# Nanobody changes at the surface of a Streptomyces polyketide cyclase

Target, a polyketide cyclase / dehydrase and lipid transport protein from an unclassified Streptomyces: MQLTMSRLSVPSRTPLPEGLDAELREAGVFWDAVRVPGDSGERVLAVLDDDCGAVIRDACNRTVYFMVRPGAADAWRFPVEARVRVLGTGCYVVVPPPHCDRWAAVFWARPVVNGRVLTRSRRLHAVIQNVVAGASAR

Starting nanobody, numbered sequentially rather than by an antibody scheme: QVQLQESGGGLVQAGGSLRLSCAGSGRTFDRSLDAWFRQAPGKEREFVSSISVPGGFKVYRDSVKGRFTIARDNAANAVYLQMNSLKPEDTAVYYCAALGDENNKLYWGQGTQVTVSS

The two are predicted to dock like this:
Amino acid sequence: MQLTMSRLSVPSRTPLPEGLDAELREAGVFWDAVRVPGDSGERVLAVLDDDCGAVIRDACNRTVYFMVRPGAADAWRFPVEARVRVLGTGCYVVVPPPHCDRWAAVFWARPVVNGRVLTRSRRLHAVIQNVVAGASAR
Amino acid sequence: QVQLQESGGGLVQAGGSLRLSCAGSGRTFDRSLDAWFRQAPGKEREFVSSISVPGGFKVYRDSVKGRFTIARDNAANAVYLQMNSLKPEDTAVYYCAALGDENNKLYWGQGTQVTVSS
């Protein structure tokens, strides 16, 4: 008997892990993720500064994940070379525990502050488009 | 199509050891993480251990720390779980899983039964 992926995943009961360990969480439940790799991801983070929700950094894969309202990024389009990915239902992200510091493999580049998990989608969309368009125009 | 194949399960006495293996077959894909999960009858599936493909960072569920060791053979594209000092509460179906690097999709094996008798 082969189980479906949804039957093998741990159901998400909270937007983020509450224990001491990182968790593998499915997007599309409480948030969709927007993965921005390499230098572009760091530039988006720098332009947003503190005008964003929580942001995950995966140091090993050199990428950052922004969280937006489920469905908000479905129509976003970017140049294929930018390697920006919108991750919804069926996609998974390693989410660090609340107090994970930068010495871990995956940690919060921006922690949750005042309960704010999500980044405003219009703001994030505009910043990503500007960053990736600047890189392409060079 | 990617297929993950577990092996190494079986029946073992408490205090014993087993080594689980998981290897990909068919079309390969770049992966960012390999993991082991387990599910005992009547319980929710639970995380056991993971290893990041870049960097080799290992994470363990607290209840298996010091008893289980995850390792990856990059040349064989295989992941292993060495389980020592097994306890009856470790009895479960063990699943390997791999997180696709480009798509963030989680791919699962079919599972292998581990039964630890007291």

All structures and binding outcomes here were predicted from models of the complex, and none was measured.

## The CDR3 loop

The first candidate carried N103R/L106Y. The binder's Asn103 only grazed the target's Arg85, Leu87 and Cys91, while Leu106 rested on the target's Leu24 and Tyr92. Predicted affinity fell sharply, and the starting design remained the parent. No reliable binding pose emerged. Tyrosine may have been too bulky for the leucine's place, though the two changes could not be separated.

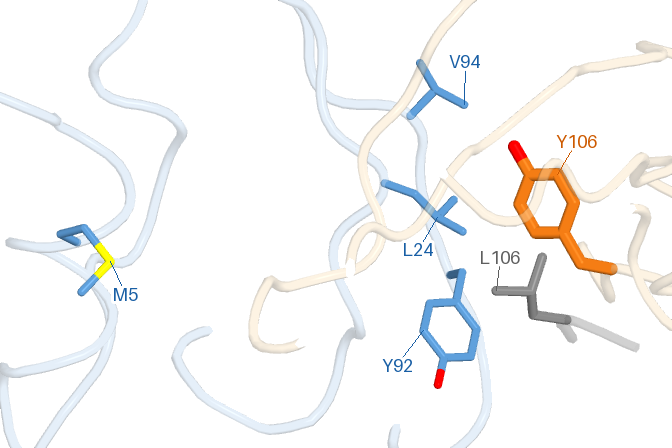
L106Y near the target's Leu24 and Tyr92, with the old side chain in gray, the new one in orange and target residues in blue. In every panel, a dashed line is a polar contact in that particular model; only those that persist from model to model count as bonds in the text.

D101H/L106K replaced the same leucine along with Asp101, whose backbone hydrogen-bonded to the target's Arg35. The predicted effect was strongly negative. The complex could not be modelled with confidence, perhaps because lysine brought a charge into a hydrophobic contact, although the histidine may have contributed.

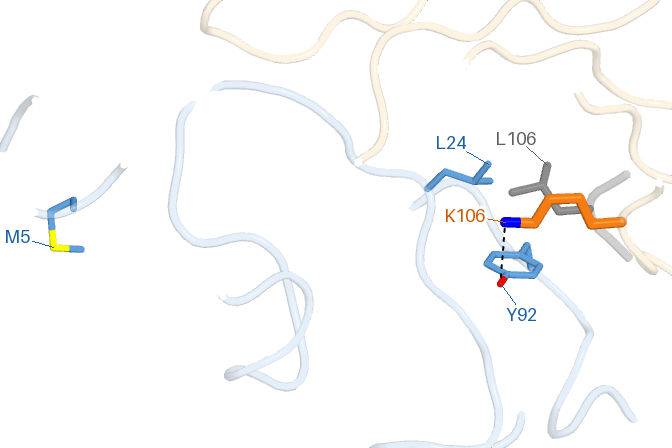
L106K beside the target's Met5, Leu24 and Tyr92.

N104D altered a well-connected binder residue. Asn104 hydrogen-bonded to the target's Arg35 and Tyr65, lay against Leu87, and bonded to the Tyr92 backbone through both its own backbone and its side chain. This change alone brought a large fall in predicted affinity, with no dependable pose. Aspartate has nearly the same shape, but its side chain cannot donate a hydrogen bond, which was probably what the Tyr92 backbone needed.

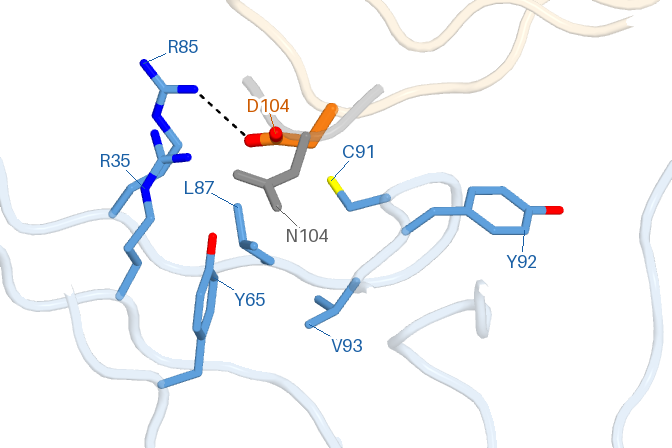
N104D among the target's Arg35, Tyr65, Leu87 and Tyr92.

## Around the target's Tyr92, Leu24 and Arg35

In L99M, a binder leucine lying against the target's Tyr92 became methionine. Predicted affinity rose sharply, and this candidate became the parent. Met99 still met Tyr92, but the nanobody shifted. Its Leu33 and Phe47 reached the target's Leu24, which Leu106 left, and its Phe57 traded the target's Cys60 for Val106. The flexible, unbranched methionine may have let the hydrophobic surfaces settle together more closely.

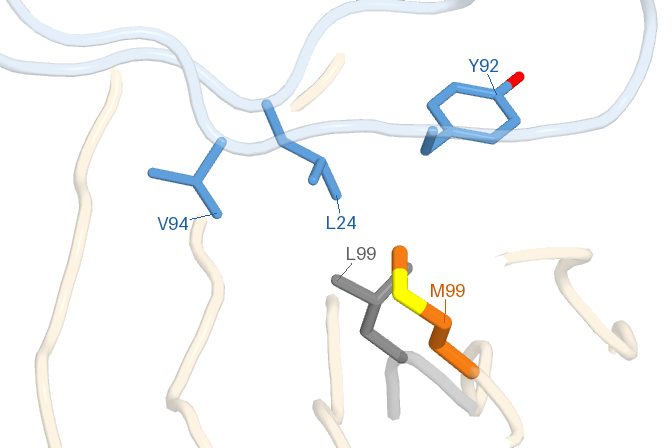
L99M with the target's Leu24, Tyr92 and Val94.

D101Y/E102R removed two acidic residues from the binder. Both bonded to the target's Arg35 through their backbones, and Glu102 also held Arg85 with a backbone hydrogen bond and a salt bridge. The predicted effect was negative. The backbone bonds survived, but Arg102 put a positive charge next to Arg85. Exchanging attraction for repulsion was a plausible cause, though Tyr101 was not tested alone.

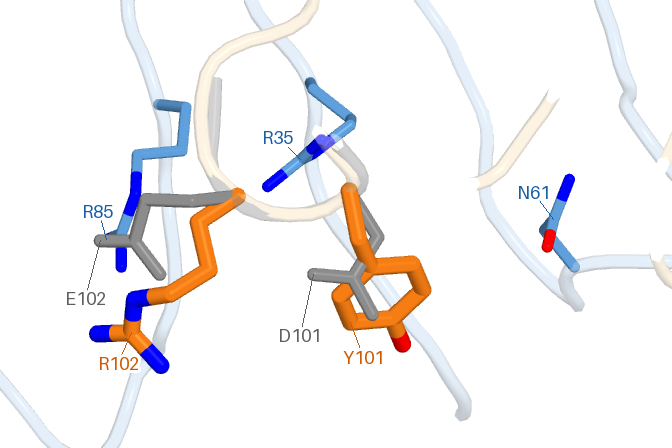
D101Y/E102R near the target's Arg35, Asn61 and Arg85.

The next candidate, M99L/E102Q, restored leucine against the target's Tyr92 and neutralized the glutamate paired with the target's Arg85. Predicted affinity dropped a long way. Gln102 kept its backbone bond to Arg35 but lost both links to Arg85. The pose also moved partway back, with the binder's Leu33 leaving the target's Leu24 and Leu106 returning to it. Undoing L99M could explain much of the loss, so the cost of glutamine was uncertain.

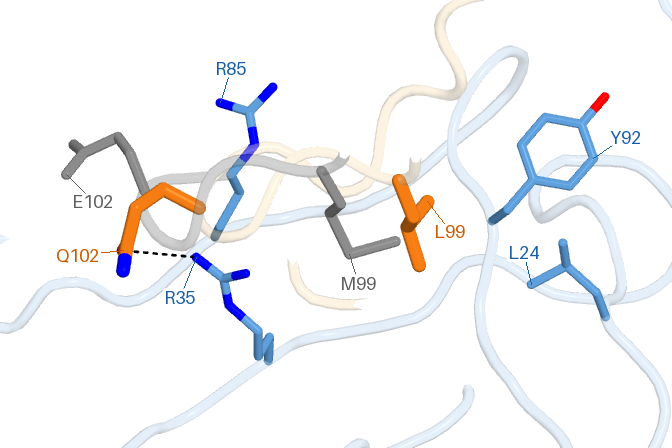
M99L/E102Q with the target's Leu24, Arg35, Arg85 and Tyr92.

D101A trimmed the binder aspartate whose backbone bonded to the target's Arg35. The predicted effect was neutral, and the parent was retained. Ala101 made the same bond, and neighbouring Glu102 picked up a salt bridge with the target's Arg83. The aspartate side chain seemed dispensable, as often happens when a contact runs through the backbone.

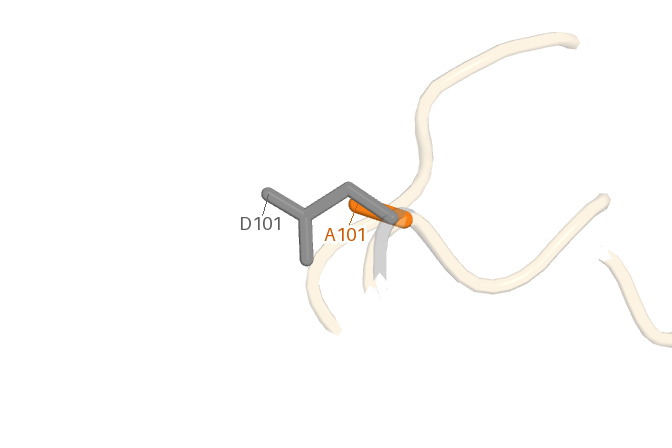
D101A, with no target residue near enough to be drawn.

L33G/M99Y changed two hydrophobic residues of the binder: Leu33 in CDR1, which touched the target's Leu24, and Met99, which touched Tyr92. The predicted effect was strongly negative, and no convincing pose was found. Glycine removed a packing side chain while tyrosine introduced a broad, rigid ring, and either could have spoiled the fit.

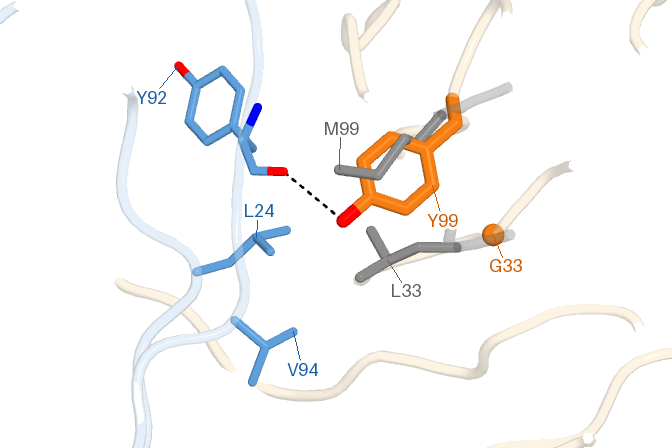
L33G/M99Y near the target's Leu24, Tyr92 and Val94.

D101G/L106V shortened the binder's Asp101, backbone-bonded to the target's Arg35, and Leu106, which rested on Tyr92. Predicted affinity fell steeply. Both contacts persisted, and Val106 even added a backbone bond to the target's Gly90. Elsewhere, the binder's Phe57 lost the target's Val106 and Lys105 lost Cys91. These contacts did not fully explain so large a fall, but glycine may have loosened the loop, or valine filled the space less well.

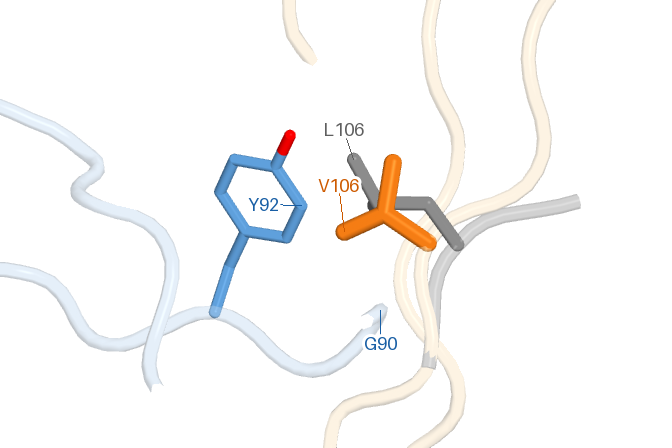
L106V beside the target's Gly90 and Tyr92.

## CDR2 and the neighbouring loops

S52Y/D101A paired a change at the binder's Ser52, which had no lasting target contact, with alanine at the position backbone-bonded to the target's Arg35. The predicted effect was positive, and both changes passed into a new parent. Tyr52 hydrogen-bonded to the target's Asp58 and lay against Asp58, Cys60, Val94 and Val106, while Ala101 kept its bond. Since D101A alone had been neutral, the gain probably came from tyrosine covering a largely hydrophobic patch that serine could not reach.

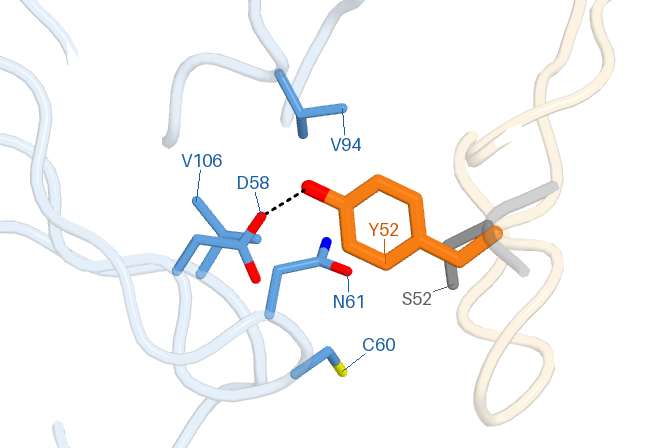
S52Y with the target's Asp58, Cys60, Val94 and Val106.

Y52T/N104R replaced that tyrosine on the target's Asp58 patch, together with the asparagine bonded to the target's Arg35, Tyr65 and Tyr92. A large fall in predicted affinity followed, and the model gave no trustworthy pose. Threonine was probably too short to cover the patch, and arginine would have placed a long, positive side chain beside Arg35. Their separate costs were unknown.

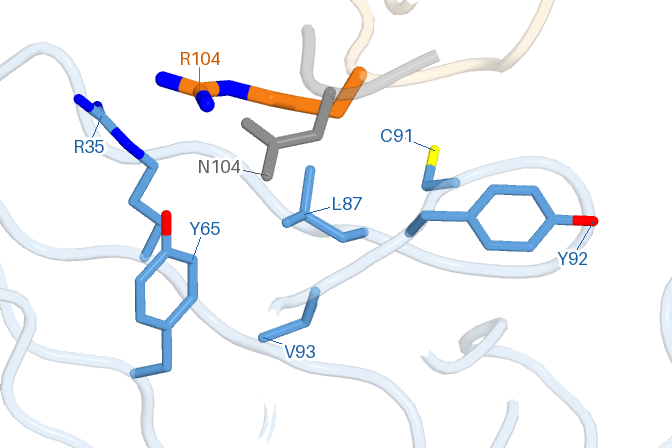
N104R among the target's Arg35, Tyr65, Leu87 and Tyr92.

N103R was then tried alone, at a binder position that only brushed the target's Arg35, Leu87 and Cys91. Predicted affinity stayed about level, and the change was not kept. Arg103 lay against the target's Arg85, where packing and charge repulsion may have cancelled, and the binder's Leu106 gained a backbone bond to Gly90. This tolerance cast suspicion on L106Y in the first candidate, although the parent had changed since then.

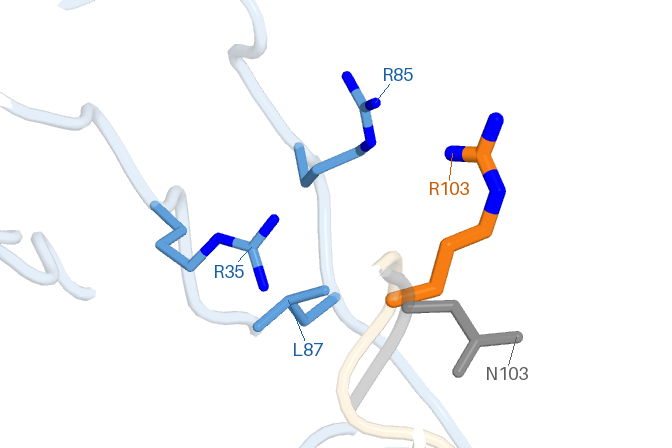
N103R near the target's Arg35, Arg85 and Leu87.

A35V/F57Y enlarged the binder's Ala35, which had marginal contact with the target's Leu24, and added a hydroxyl to Phe57, which sat on the target's Ala105 and Val106. Predicted affinity fell. Val35 made no stable contact, and Tyr57 lay on Cys60 and Ala105 in a shifted pose. Despite some new packing elsewhere, the binder's Leu33 and Phe47 left Leu24, and Tyr52 lost its hydrogen bond to Asp58. Either change might have pushed the nanobody out of its earlier seating.

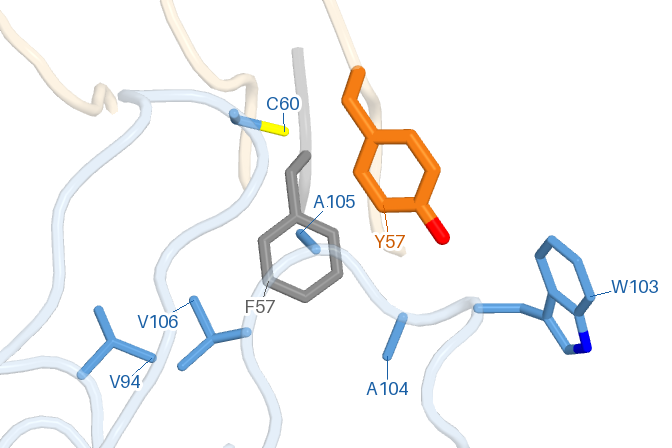
F57Y with the target's Cys60, Ala105 and Val106.

P54I/G100S involved two peripheral binder residues: Pro54 just reached the target's Asn61, and Gly100 made no persistent contact. The predicted effect was positive, making this candidate the parent. Ile54 only skimmed the target's Cys60 and Asn61, Ser100 still had no steady partner, and the binder's Leu106 gained a backbone bond to the target's Gly90. The contacts offered little explanation. Replacing proline or glycine alters the shapes a loop can adopt, so either change may have acted indirectly.

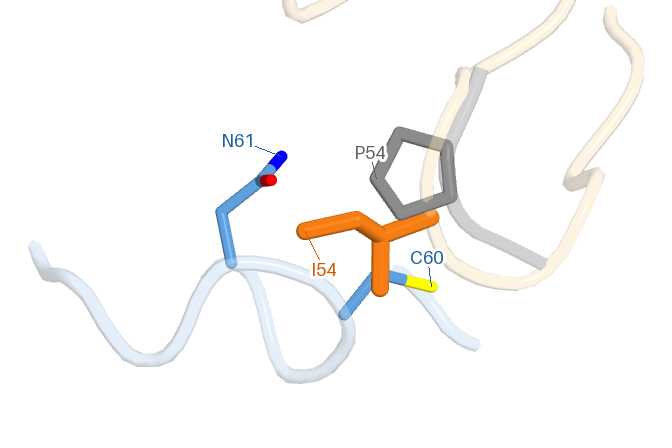
P54I near the target's Cys60 and Asn61.

## CDR3 at the target's Arg35 and Tyr65

I54S/N104D changed the binder isoleucine that skimmed the target's Cys60 and Asn61, and the asparagine that linked Arg35, Tyr65 and Tyr92. Predicted affinity fell sharply. Ser54 hardly touched Cys60. Asp104 formed a salt bridge with Arg35 and kept its Leu87 packing and backbone pairing with Tyr92, but lost the side-chain bonds to Tyr65 and the Tyr92 backbone. The binder's Ala101 and Glu102 also let go of Arg35. Consistent with N104D alone, a salt bridge seemed a poor substitute for the amide's network.

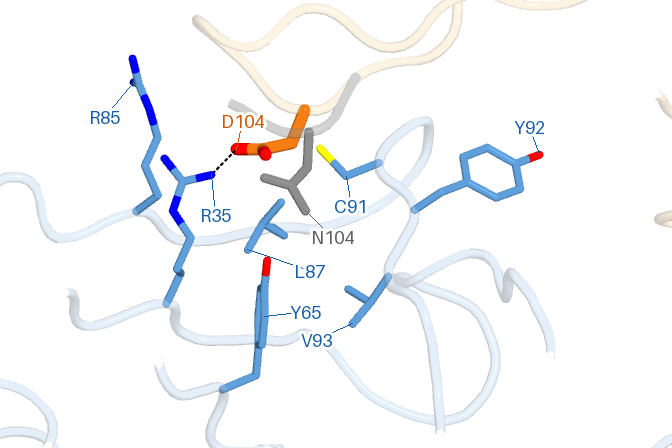
N104D with the target's Arg35, Tyr65, Leu87 and Tyr92.

E102Y/N104I replaced the same asparagine and the binder glutamate that held the target's Arg35 and Arg85. The predicted effect was strongly negative. Tyr102 kept only a backbone bond to Arg85, and Ile104 lay against Arg35 and Leu87 without hydrogen bonds. The binder's Ala101 and Leu106 lost their backbone bonds too. Packing apparently could not replace the polar contacts that positioned this loop.

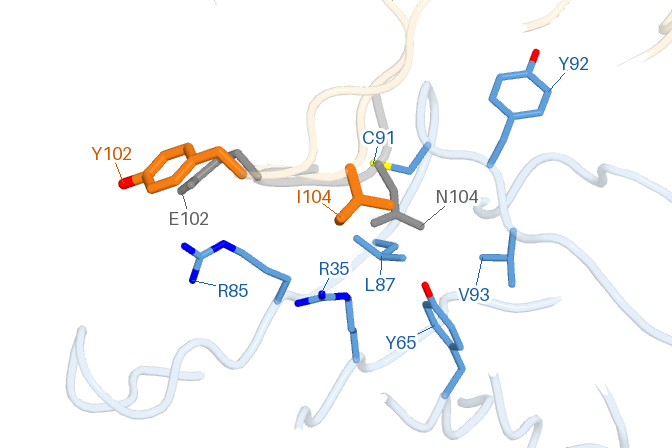
E102Y/N104I among the target's Arg35, Tyr65, Arg85 and Tyr92.

## CDR2 near the target's Ala22 and Val94

Y52I/V59P changed the binder tyrosine covering the target's Asp58, Cys60, Val94 and Val106, and a valine resting on the target's Ala22 and Glu23. Predicted affinity was essentially unchanged, so the parent stood. Ile52 kept only Cys60 and Val94, and Pro59 kept Ala22. The binder's Phe47, Tyr60 and Asp62 gained contacts with the target's Glu23, Asp21 and Leu20, respectively, and Asp62 no longer sat near the like-charged Asp21. These gains may have offset the losses, or hydrophobic bulk at position 52 may have mattered more than the hydrogen bond.

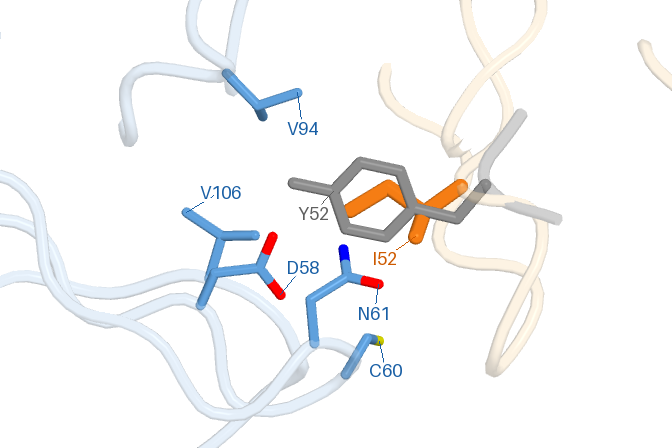
Y52I with the target's Asp58, Cys60, Val94 and Val106.

V59Y put a ring in place of the binder valine on the target's Ala22 and Glu23. The predicted effect was neutral, and the change was not carried forward. Tyr59 touched the target's Asp21, Ala22 and Val94, and the binder's Tyr60 bonded to Asp21 through its backbone, while Phe57 exchanged the target's Val106 for Cys60. The position seemed to accept varied shapes, rearranging contacts without a net gain.

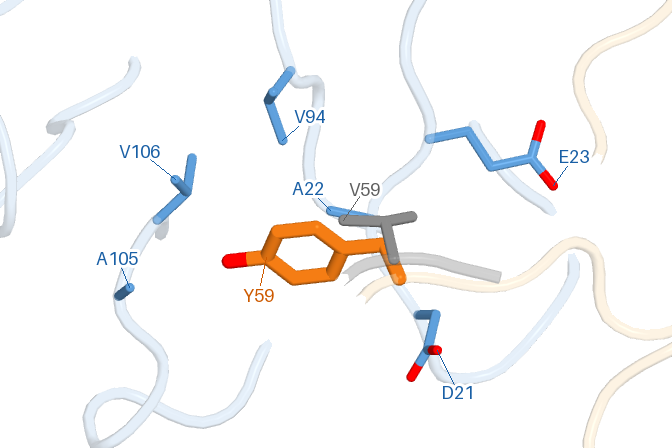
V59Y near the target's Asp21, Ala22, Glu23 and Val94.

## The interface as a whole

The best design was the P54I/G100S candidate, which carried S52Y/P54I/L99M/G100S/D101A relative to the start. Its interface was modelled with confidence, and its predicted affinity was far above that of the starting nanobody.

Its sequence: QVQLQESGGGLVQAGGSLRLSCAGSGRTFDRSLDAWFRQAPGKEREFVSSIYVIGGFKVYRDSVKGRFTIARDNAANAVYLQMNSLKPEDTAVYYCAAMSAENNKLYWGQGTQVTVSS

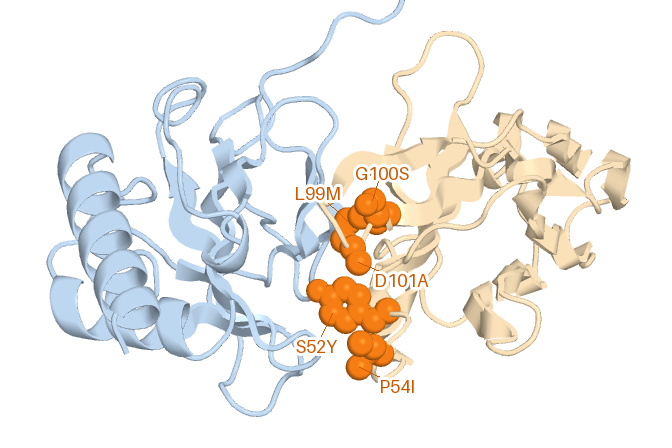
The final complex, with the target in pale blue, the binder in pale orange and side chains differing from the start as orange spheres.

The predictions favored a polar CDR3 anchor with hydrophobic packing beside it. The binder's Asn104 was the clearest requirement, with a neutral amide suited to the target's Arg35, Tyr65 and Tyr92 backbone. An acidic residue at binder position 102 complemented the target's Arg85, though it was never changed alone. Methionine was preferred to leucine at position 99, joining the binder's Phe37, Leu106 and Trp108 on the target's Tyr92, while Leu33, Phe37 and Phe47 covered the target's Leu24.

In CDR2, the models favored a sizeable hydrophobic or aromatic residue at position 52 over the target's Cys60 and Val94, with Phe57 on the target's Ala105 and Val106. Ile54 and Ser100 helped as a pair, while binder positions 59, 101 and 103 tolerated some variation. The predictions argued against replacing Asn104, even to gain a salt bridge. Less certainly, since these changes came in pairs, they also disfavored a positive charge at 102, glycine at 33 or 101, tyrosine at 57 or 99, valine at 35, and tyrosine, lysine or valine at 106.